# Reading an antibody interface on an NleG effector

The surface this antibody covers is a patchwork of loops, short stretches of helix and a little strand, where hydrophobic side chains lie beside exposed glutamates. It belongs to an NleG family type III secretion effector from Citrobacter braakii, and the sequence may represent just one domain.

Target sequence: MICGIYSSAVAASPLERIQNRIDAYSFSVEKAGFPATEEHLTCPITFEVPKIGIFARTSLQSDICCLYDAAALKYLVGQRLAHPLSQEKITISHILHPEQCHFNYEKGHFMISIK

The binder is an antibody Fv, with heavy (HC) and light (LC) variable domains.

Starting design: VH: EVQLVQSGAEVKKPGASVKVSCKASGYTFTRLDMYWVRQAPGQGLEWIGEIYPVFDAINFNEKFKSRATLTVDTSTSTAYLELSSLRSEDTAVYYCARHNKDYYWGQGTLVTVSS VL: DIQMTQSPSSLSASVGDRVTITCKASQNVAFMLAWFQQKPGKAPKGLIRSFSKLQSGVPSRFSGSGSGTDFTLTISSLQPEDFATYYCQQYYSKVSTFGQGTKVEIK

This is the structural model for those sequences.
């Protein structure tokens, strides 16, 4: 077997996989048109409504999710920094597809849609 | 306009408790993120703790964890800091603050603890 | 806890001087660093968030730079109203912390 052709056999690092998931699941917040108020569209780490957003879990122990600035979240991952609110290591399981999230009007925040 | 208005000055004896209020006006709270800071006479700023109701998160400086309680009342848009078992070194100005796009600080509440 | 160390503790400068205050974190705090100004008898006032983003109404002579562990507040041309004590704050960690403060005195 000839090595070198198997550079792809070295899978993307865990960090790279998370970064790629963020890129794949990020979206234009303006175009998405979520019915939530500006306060609920504000990224909890930049304190601005993101242009390019990503849904993520604050904690794997909760069904609560939040809209994050994609670049800011990628920066934390790239620096191997913990999630500021939960102090959890940011994993691929924290990163959510937009279809997995809905705004819960009774609670006033986003929730994971599928049990 | 957003304002944070705190309760008035208090004089307490050692061993008592104090409850400082911080009323927000100028917008309706759905994310009553609030943190508390104190400043002893001639000293710097000391962070006490924070409350994030949406995330069910309350975080404390370890120094205050056993004696401090943070609550919010969304119906009145008011946050509260309660500090028990007061000591003379708890004499300080207590501030509430909110971190949004801009910072908002209450005017401060002087708590004097003397025998 | 993440310790924030400001330098200098105090300084004396003339109107028009360029003033530089540094803040060093004991651990990486990413971009989550704020600067505050406090005048005697007053509540602190926000100057900068996210290490470099000016708050509304803050004059452009104020600027912030750095990242990670080393941050700088710069006043490009000191004015009489800039006489105050300045604090940095990290808000990356679960337990937020302030620097000890830098008192700026105008001659």
């Amino acid at each position: 077997m000839i090595c070198g052709i198997y550079s792809s056999a070295v899978a993307a690092s865990p960090l790279e996989r998370i970064q790629n998931r963020i890129d794949a699941y990020s979206f234009s917040v303006e175009k998405a048109g979520f019915p939530a108020t500006e306060e609920h569209l504000t990224c909890p780490i930049t304190f601005e409504v993101p242009k390019i957003g990503i849904f993520a879990r604050t904690s794997l122990q909760s069904d609560i999710c939040c809209l994050y600035d994609a670049a800011a979240l990628k920066y934390l991952v790239g620096q191997r920094l913990a999630h500021p609110l939960s102090q959890e290591k940011i994993t691929i399981s924290h990163i959510l597809h937009p279809e997995q999230c809905h705004f819960n009007y009774e609670k006033g925040h986003f929730m994971i849609s599928i049990k | 306009e957003v304002q944070l208005v705190q309760s008035g000055a208090e004089v307490k004896k050692p061993g008592a408790s104090v409850k400082v209020s911080c009323k927000a006006s100028g917008y309706t709270f759905t994310r009553l993120d609030m943190y508390w800071v104190r400043q002893a006479p001639g000293q710097g700023l000391e962070w006490i703790g924070e409350i994030y109701p949406v995330f069910d998160a309350i975080n404390f400086n370890e120094k205050f964890k056993s004696r401090a309680t943070l609550t919010v009342d969304t119906s009145t848009s008011t946050a509260y800091l309660e500090l028990s078992s007061l000591r003379s070194e708890d004499t300080a100005v207590y501030y509430c603050a909110r971190h949004n796009k801009d910072y908002y600080w209450g005017q401060g509440t002087l708590v004097t603890v003397s025998s | 806890d993440i310790q924030m160390t400001q330098s200098p503790s105090s300084l004396s400068a003339s109107v028009g001087d360029r003033v530089t205050i540094t803040c060093k974190a004991s651990q990486n705090v990413a971009f989550m660093l704020a600067w505050f100004q406090q005048k005697p008898g007053k509540a602190p006032k926000g100057l900068i968030r996210s290490f470099s983003k000016l708050q509304s109404g803050v004059p452009s002579r104020f600027s912030g730079s750095g990242s990670g562990t080393d941050f700088t507040l710069t006043i490009s041309s000191l004015q009489p109203e800039d006489f105050a004590t300045y604090y940095c704050q990290q808000y990356y960690s679960k337990v937020s912390t302030f620097g000890q403060g830098t008192k700026v005195e105008i001659k």

Numbering runs sequentially along each chain, without an antibody numbering scheme. Binder residues carry HC or LC, and unprefixed residues are the target's. All structures here are computed, and each edit's effect is inferred from the predicted interface rather than measured. Each mutant is built on, and compared with, the best design so far, called the template.

## Mutant 1

Q: Is LC A30D likely to strengthen binding?

A: No, it probably weakens it. LC A30, in CDR-L1, rests against the helix residue Y75, and the mutant cannot be placed reliably on the target. Aspartate may be costly to shield from water beside an aromatic ring.

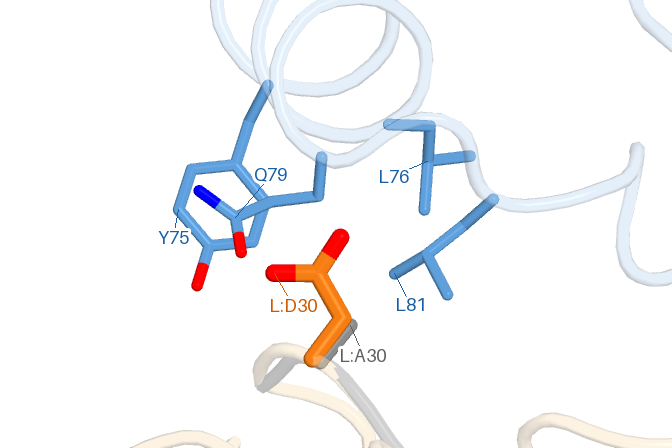
LC A30D laid onto the template's pose near Y75, L76, Q79 and L81, with the old side chain gray, the new one orange and target residues blue. Here and below, any dashes link polar atoms that lie close in one sampled model; the text counts only contacts that most of the models share.

## Mutant 2

Q: Does the mutant with LC A30P and LC F31V show enhanced predicted affinity over the template?

A: No, diminished. LC A30 meets Y75, while the LC F31 ring lies across I45, T46, A72 and Y75. The mutant's pose is uncertain. Valine offers less surface and proline constrains the backbone, so either could be responsible.

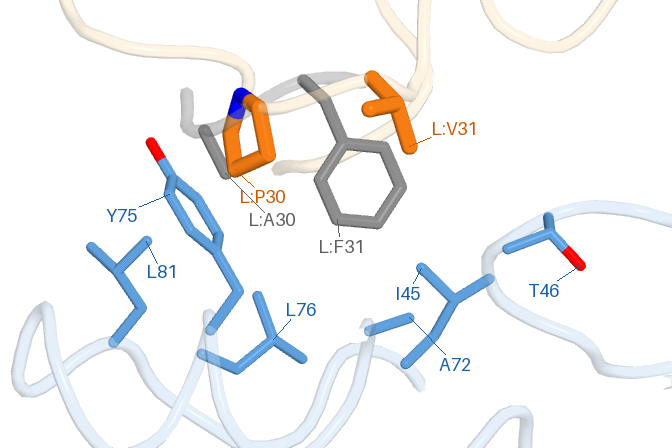
LC A30P and LC F31V with target I45, T46, A72, Y75, L76 and L81.

## Mutant 3

Q: Would HC R31I with LC Y91F make the binder better?

A: Probably not; it looks worse. HC R31, in CDR-H1, hydrogen-bonds to E39 and the T42 backbone and leans on H40. LC Y91, in CDR-L3, meets F47. No dependable pose emerges. Isoleucine cannot make arginine's side-chain hydrogen bonds, but the lost tyrosine hydroxyl may also matter.

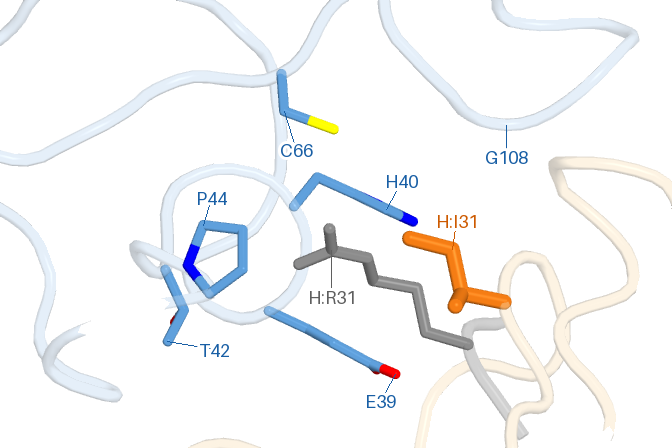
HC R31I with target E39, H40, T42, P44, C66 and G108.

## Mutant 4

Q: After LC K53R, does predicted binding go down?

A: No, it stays about level. LC K53, in CDR-L2, forms a salt bridge with E48. Arginine keeps the positive charge, which may be enough, although the pose is too uncertain to confirm that the bridge survives.

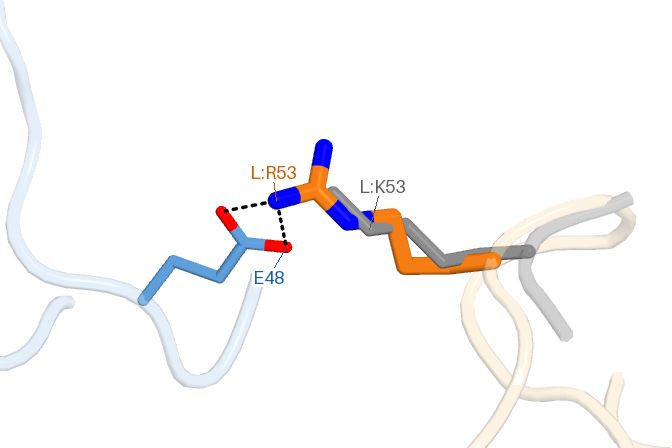
LC K53R beside target E48.

## Mutant 5

Q: Are HC T30K, HC F55W, LC F31H and LC K53F together likely to strengthen binding?

A: No, they probably weaken it, and the placement is unreliable. The edits put several contacts at risk: HC T30's hydrogen bonds to E39 and H40, the fit of HC F55 against T58, I64, C66 and L85, the hydrophobic contacts of LC F31, and the E48 salt bridge. None can be singled out.

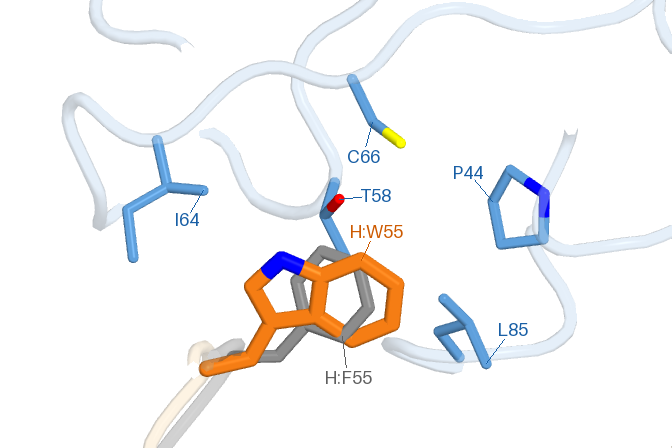
HC F55W laid onto the template's pose near target P44, T58, I64, C66 and L85.

## Mutant 6

Q: Does HC H99R show enhanced predicted affinity over the template?

A: Yes, greatly enhanced, and this mutant becomes the template. Position 99, in CDR-H3, lies against F47 as either histidine or arginine, while HC R31 loses its contact with H40. The contacts alone do not explain the gain. One plausible reason is that arginine's flat, positively charged tip suits an aromatic face, especially in an acidic neighborhood.

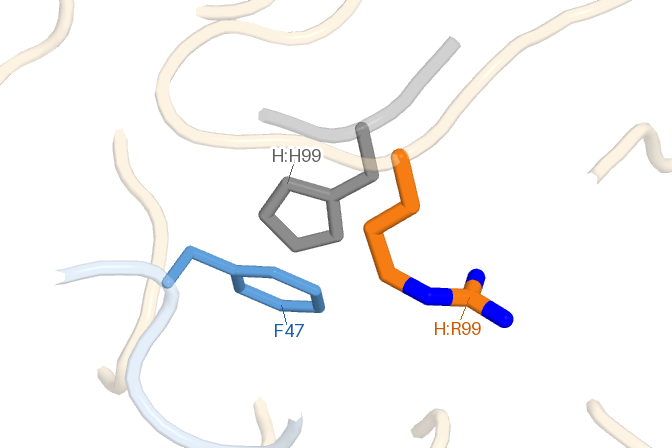
HC H99R beside target F47.

## Mutant 7

Q: Would HC T28V, HC R99L, HC N100D and LC N28E make the binder better?

A: Probably not; it looks much worse. HC position 28 still grazes E39, HC position 100 still grazes F47, and HC L99 lies against F47 as arginine did. LC position 28 keeps L81 but moves its hydrogen bond from Q79 to Y75. With contacts so similar, charge is a suspect: the edits remove an arginine and add two carboxylates opposite a glutamate-bearing surface.

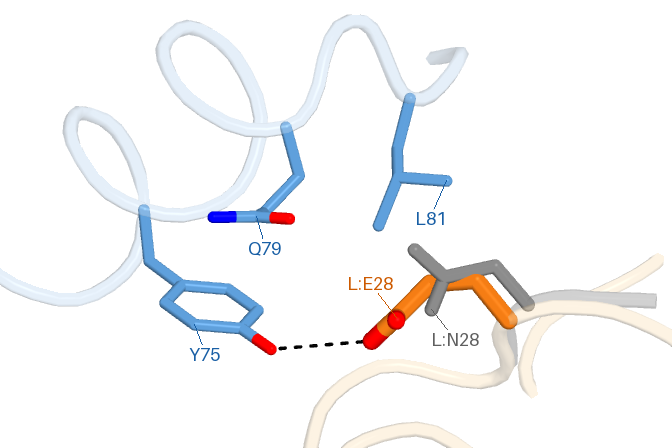
LC N28E with target Y75, Q79 and L81.

## Mutant 8

Q: After HC F55Q, LC N28P, LC S50I and LC K53Q, does predicted binding go down?

A: Yes, sharply, and no trustworthy pose remains. Glutamine makes HC position 55 polar beside I64 and L85, proline removes the LC N28 amide that bonds to Q79, and LC Q53 has no charge to offer E48. Isoleucine adds bulk where LC S50 only brushes T46. Any of these could contribute.

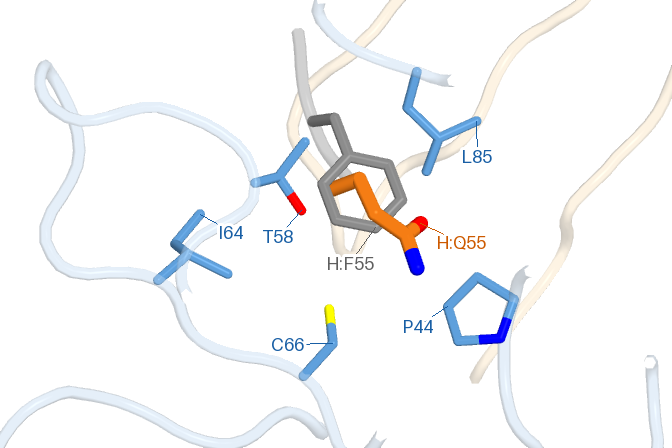
HC F55Q with target P44, T58, I64, C66 and L85.

## Mutant 9

Q: Is LC K94H likely to strengthen binding?

A: No, it is probably neutral. Lysine and histidine both rest against Q87 from this CDR-L3 position, which suggests that the contact does not need lysine's full charge.

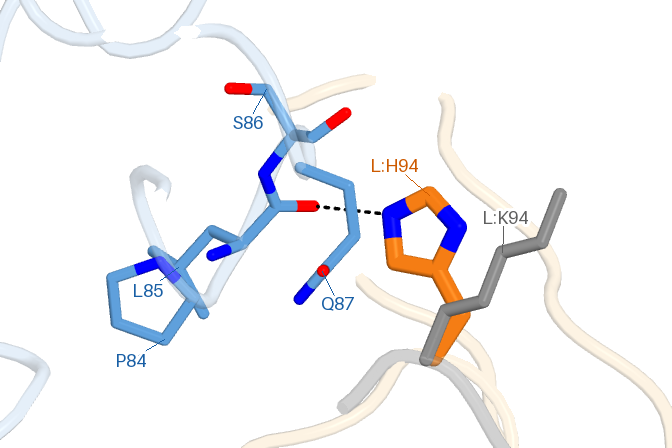
LC K94H with target P84, L85, S86 and Q87.

## Mutant 10

Q: Does LC M32D show enhanced predicted affinity over the template?

A: No, greatly diminished. LC M32, in CDR-L1, nestles among I45, L76 and P84, and the mutant has no reliable placement. These nonpolar neighbors would give a carboxylate little in return for the water it sheds.

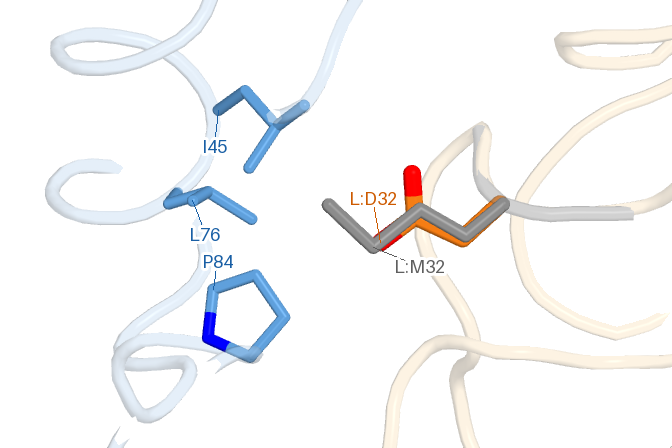
LC M32D laid onto the template's pose near target I45, L76 and P84.

## Mutant 11

Q: Would HC Y52I, HC R99Y, LC F31W and LC Y92S make the binder better?

A: Probably not; it looks much worse, and its pose is unresolved. HC Y52 has no consistent contact in this template, but HC R99 meets F47 and LC F31 covers I45, A72 and Y75. LC Y92 rests on L81 and hydrogen-bonds to the A82 backbone and, through its own backbone, to Q87. Losing the arginine, enlarging one ring or deleting another could each hurt.

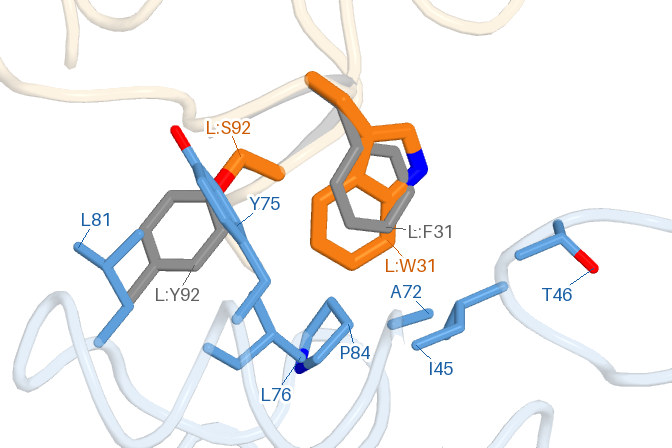
LC F31W and LC Y92S laid onto the template's pose near target I45, T46, A72, Y75, L76, L81 and P84.

## Mutant 12

Q: After HC R31K and LC N28L, does predicted binding go down?

A: Yes, steeply, and the docking becomes uncertain. HC R31 only skims E39 in this template, and lysine keeps its charge. LC N28 touches L81 and makes a hydrogen bond to Q79 that leucine cannot copy. That makes the LC edit the likelier cause, though it is not tested alone.

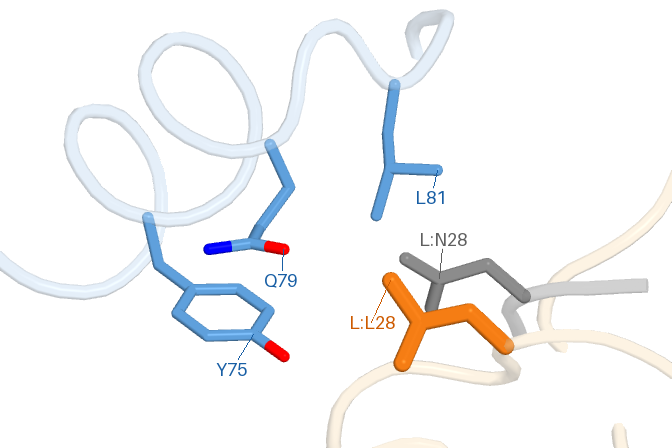
LC N28L with target Y75, Q79 and L81.

## Mutant 13

Q: Are HC F55L, HC A57L, HC N100G and LC M32I likely to strengthen binding?

A: Yes, likely, and all four pass into the new template. In CDR-H2, HC L55 keeps T58 but gives up I64, C66 and L85, while HC L57 lightly reaches L85 and S86, where alanine had no lasting contact. HC position 100 still grazes F47. LC I32 keeps P84 but loses I45 and L76.

The contacts thin out, so they do not explain the gain, and no single edit can take credit. Unlike the earlier glutamine and aspartate, the new residues at HC 55 and LC 32 remain hydrophobic.

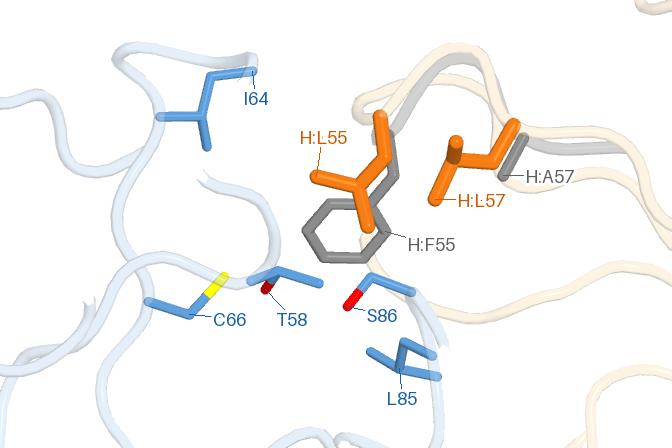
HC F55L and HC A57L with target T58, I64, C66, L85 and S86.

## Mutant 14

Q: Does HC Y103F show enhanced predicted affinity over the template?

A: No, comparable. Either CDR-H3 ring only brushes F47, so the hydroxyl seems dispensable. Elsewhere, HC T28 gains a hydrogen bond to E39 and HC R31 settles against it. The salt bridges from HC K101 to E38 and LC K53 to E48 disappear, as does LC Y91's contact with F47. These shifts may offset one another.

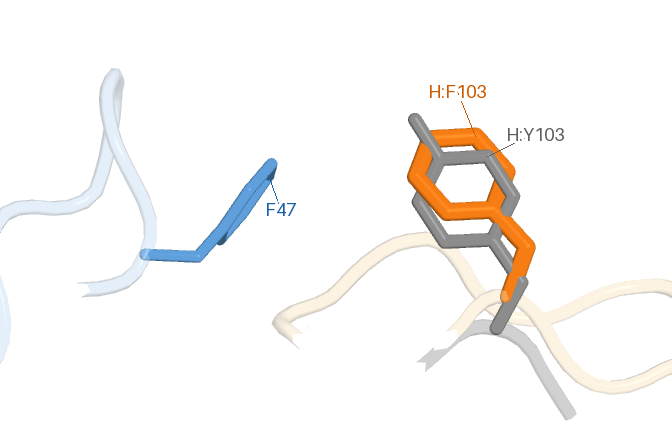
HC Y103F beside target F47.

## Mutant 15

Q: Would LC F31Y make the binder better?

A: Probably not; it looks worse. Tyrosine keeps I45, A72 and Y75 and adds a hydrogen bond to the A72 backbone, while HC K101 loses its bridge to E38. Mutant 14 loses that bridge without penalty, so the contacts leave the decline unexplained. Perhaps fitting a hydroxyl against the helix costs more than the new bond repays.

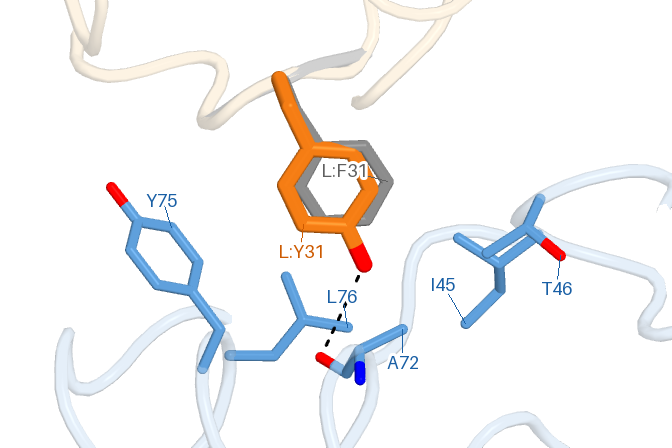
LC F31Y with target I45, T46, A72, Y75 and L76.

## Mutant 16

Q: After HC K101R and LC V95P, does predicted binding go down?

A: No, it goes up instead, and both edits join the template. HC R101, in CDR-H3, keeps the salt bridge to E38. LC position 95 has no persistent target contact before or after, but its neighbor LC K94 gains a backbone hydrogen bond to Q87, and HC N59 gains a bond to the L85 backbone. Proline may steady CDR-L3, or arginine may pair better with E38; their effects cannot be separated.

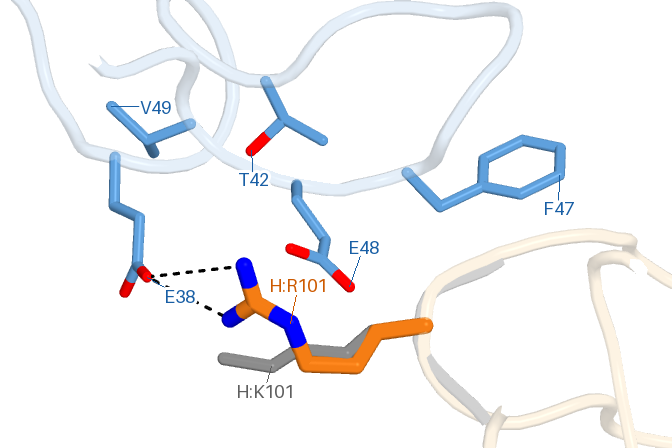
HC K101R with target E38, T42, F47, E48 and V49.

## Mutant 17

Q: Is LC A30G likely to strengthen binding?

A: No, it is probably neutral. Alanine's contact with Y75 gives way to a light touch on Y75 and L81, while LC Y92 gains a contact with A82. Taken with the aspartate result, this suggests that staying small and uncharged matters more here than the methyl group does.

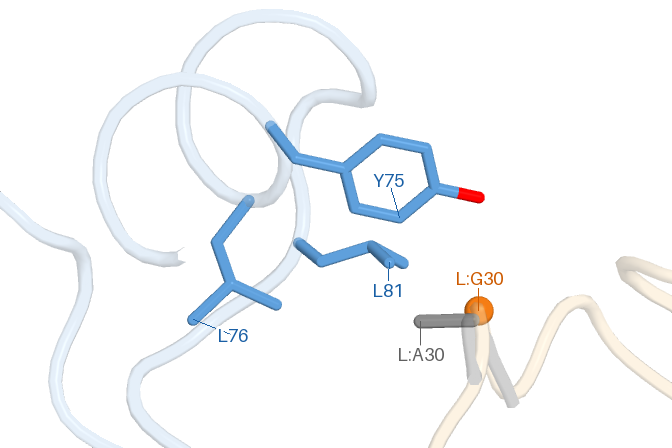
LC A30G with target Y75, L76 and L81.

## Mutant 18

Q: Does the mutant with HC T30S, HC L32Y, HC Y52T and LC A30G show enhanced predicted affinity over the template?

A: No, diminished. HC position 30 stays out of steady contact, and HC Y32 newly touches and hydrogen-bonds to E39. HC T52 only grazes L85, which tyrosine rested against, and LC G30 again loosens the Y75 contact.

HC L57 and HC N59 also let go of L85, and HC V54 leaves H109. New contacts from HC L55 to S86, LC Y92 to A82 and LC K94 to the L85 backbone apparently do not compensate. Since LC A30G is neutral alone, the HC edits are the suspects, perhaps through a looser CDR-H2.

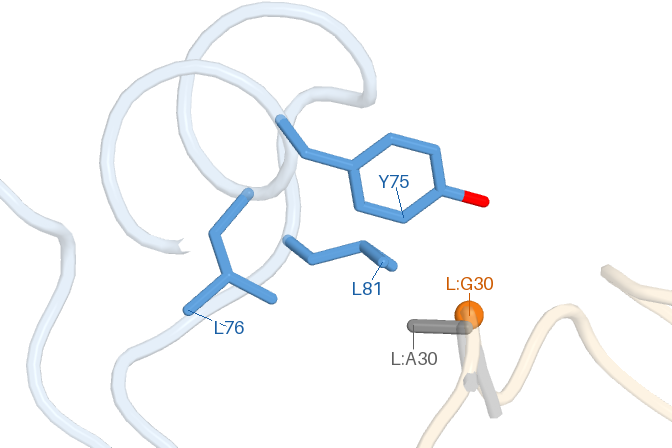
LC A30G in this combined mutant, with target Y75, L76 and L81.

## The best design

Mutant 16 is the best overall, with a confidently modelled interface and predicted binding far stronger than the starting design's. It carries HC F55L, A57L, H99R, N100G and K101R, along with LC M32I and V95P.

Final design: VH: EVQLVQSGAEVKKPGASVKVSCKASGYTFTRLDMYWVRQAPGQGLEWIGEIYPVLDLINFNEKFKSRATLTVDTSTSTAYLELSSLRSEDTAVYYCARRGRDYYWGQGTLVTVSS VL: DIQMTQSPSSLSASVGDRVTITCKASQNVAFILAWFQQKPGKAPKGLIRSFSKLQSGVPSRFSGSGSGTDFTLTISSLQPEDFATYYCQQYYSKPSTFGQGTKVEIK

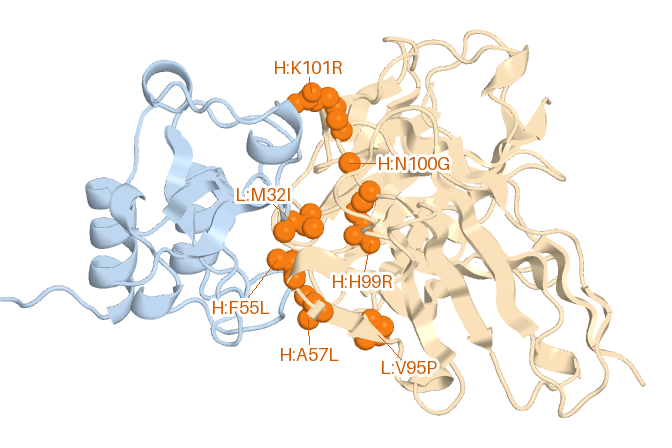
The whole final complex, with the target pale blue, the binder pale orange and side chains that differ from the start as orange spheres.

## What this target wants

Around F47 and its acidic neighbors, the predictions favor positive charge. Arginine at HC 99 has the clearest support, since it brings a large predicted gain alone. LC Y91 also meets F47, HC R101 pairs with E38, and the framework residue LC R49 pairs with E48 and hydrogen-bonds to the T46 backbone.

Across I45, A72, Y75 and P84, they favor nonpolar side chains: phenylalanine at LC 31, isoleucine or methionine at LC 32, and alanine or glycine at LC 30. At the edge of this patch, LC N28 supplies an amide for Q79.

Along the loop from L81 to Q87, the favored design combines hydrophobic contact with backbone hydrogen bonds. LC Y92 supplies both, HC Y52 and HC L57 cover L85, and HC N59 and LC K94 add hydrogen bonds. Nearby, HC L55 meets T58 and HC V54 meets H109.

The predictions argue against aspartate at LC 30 or 32 and tyrosine at LC 31. Replacing HC R99, HC Y52, LC N28 or LC Y92 also looks risky, though that evidence comes only from combined edits.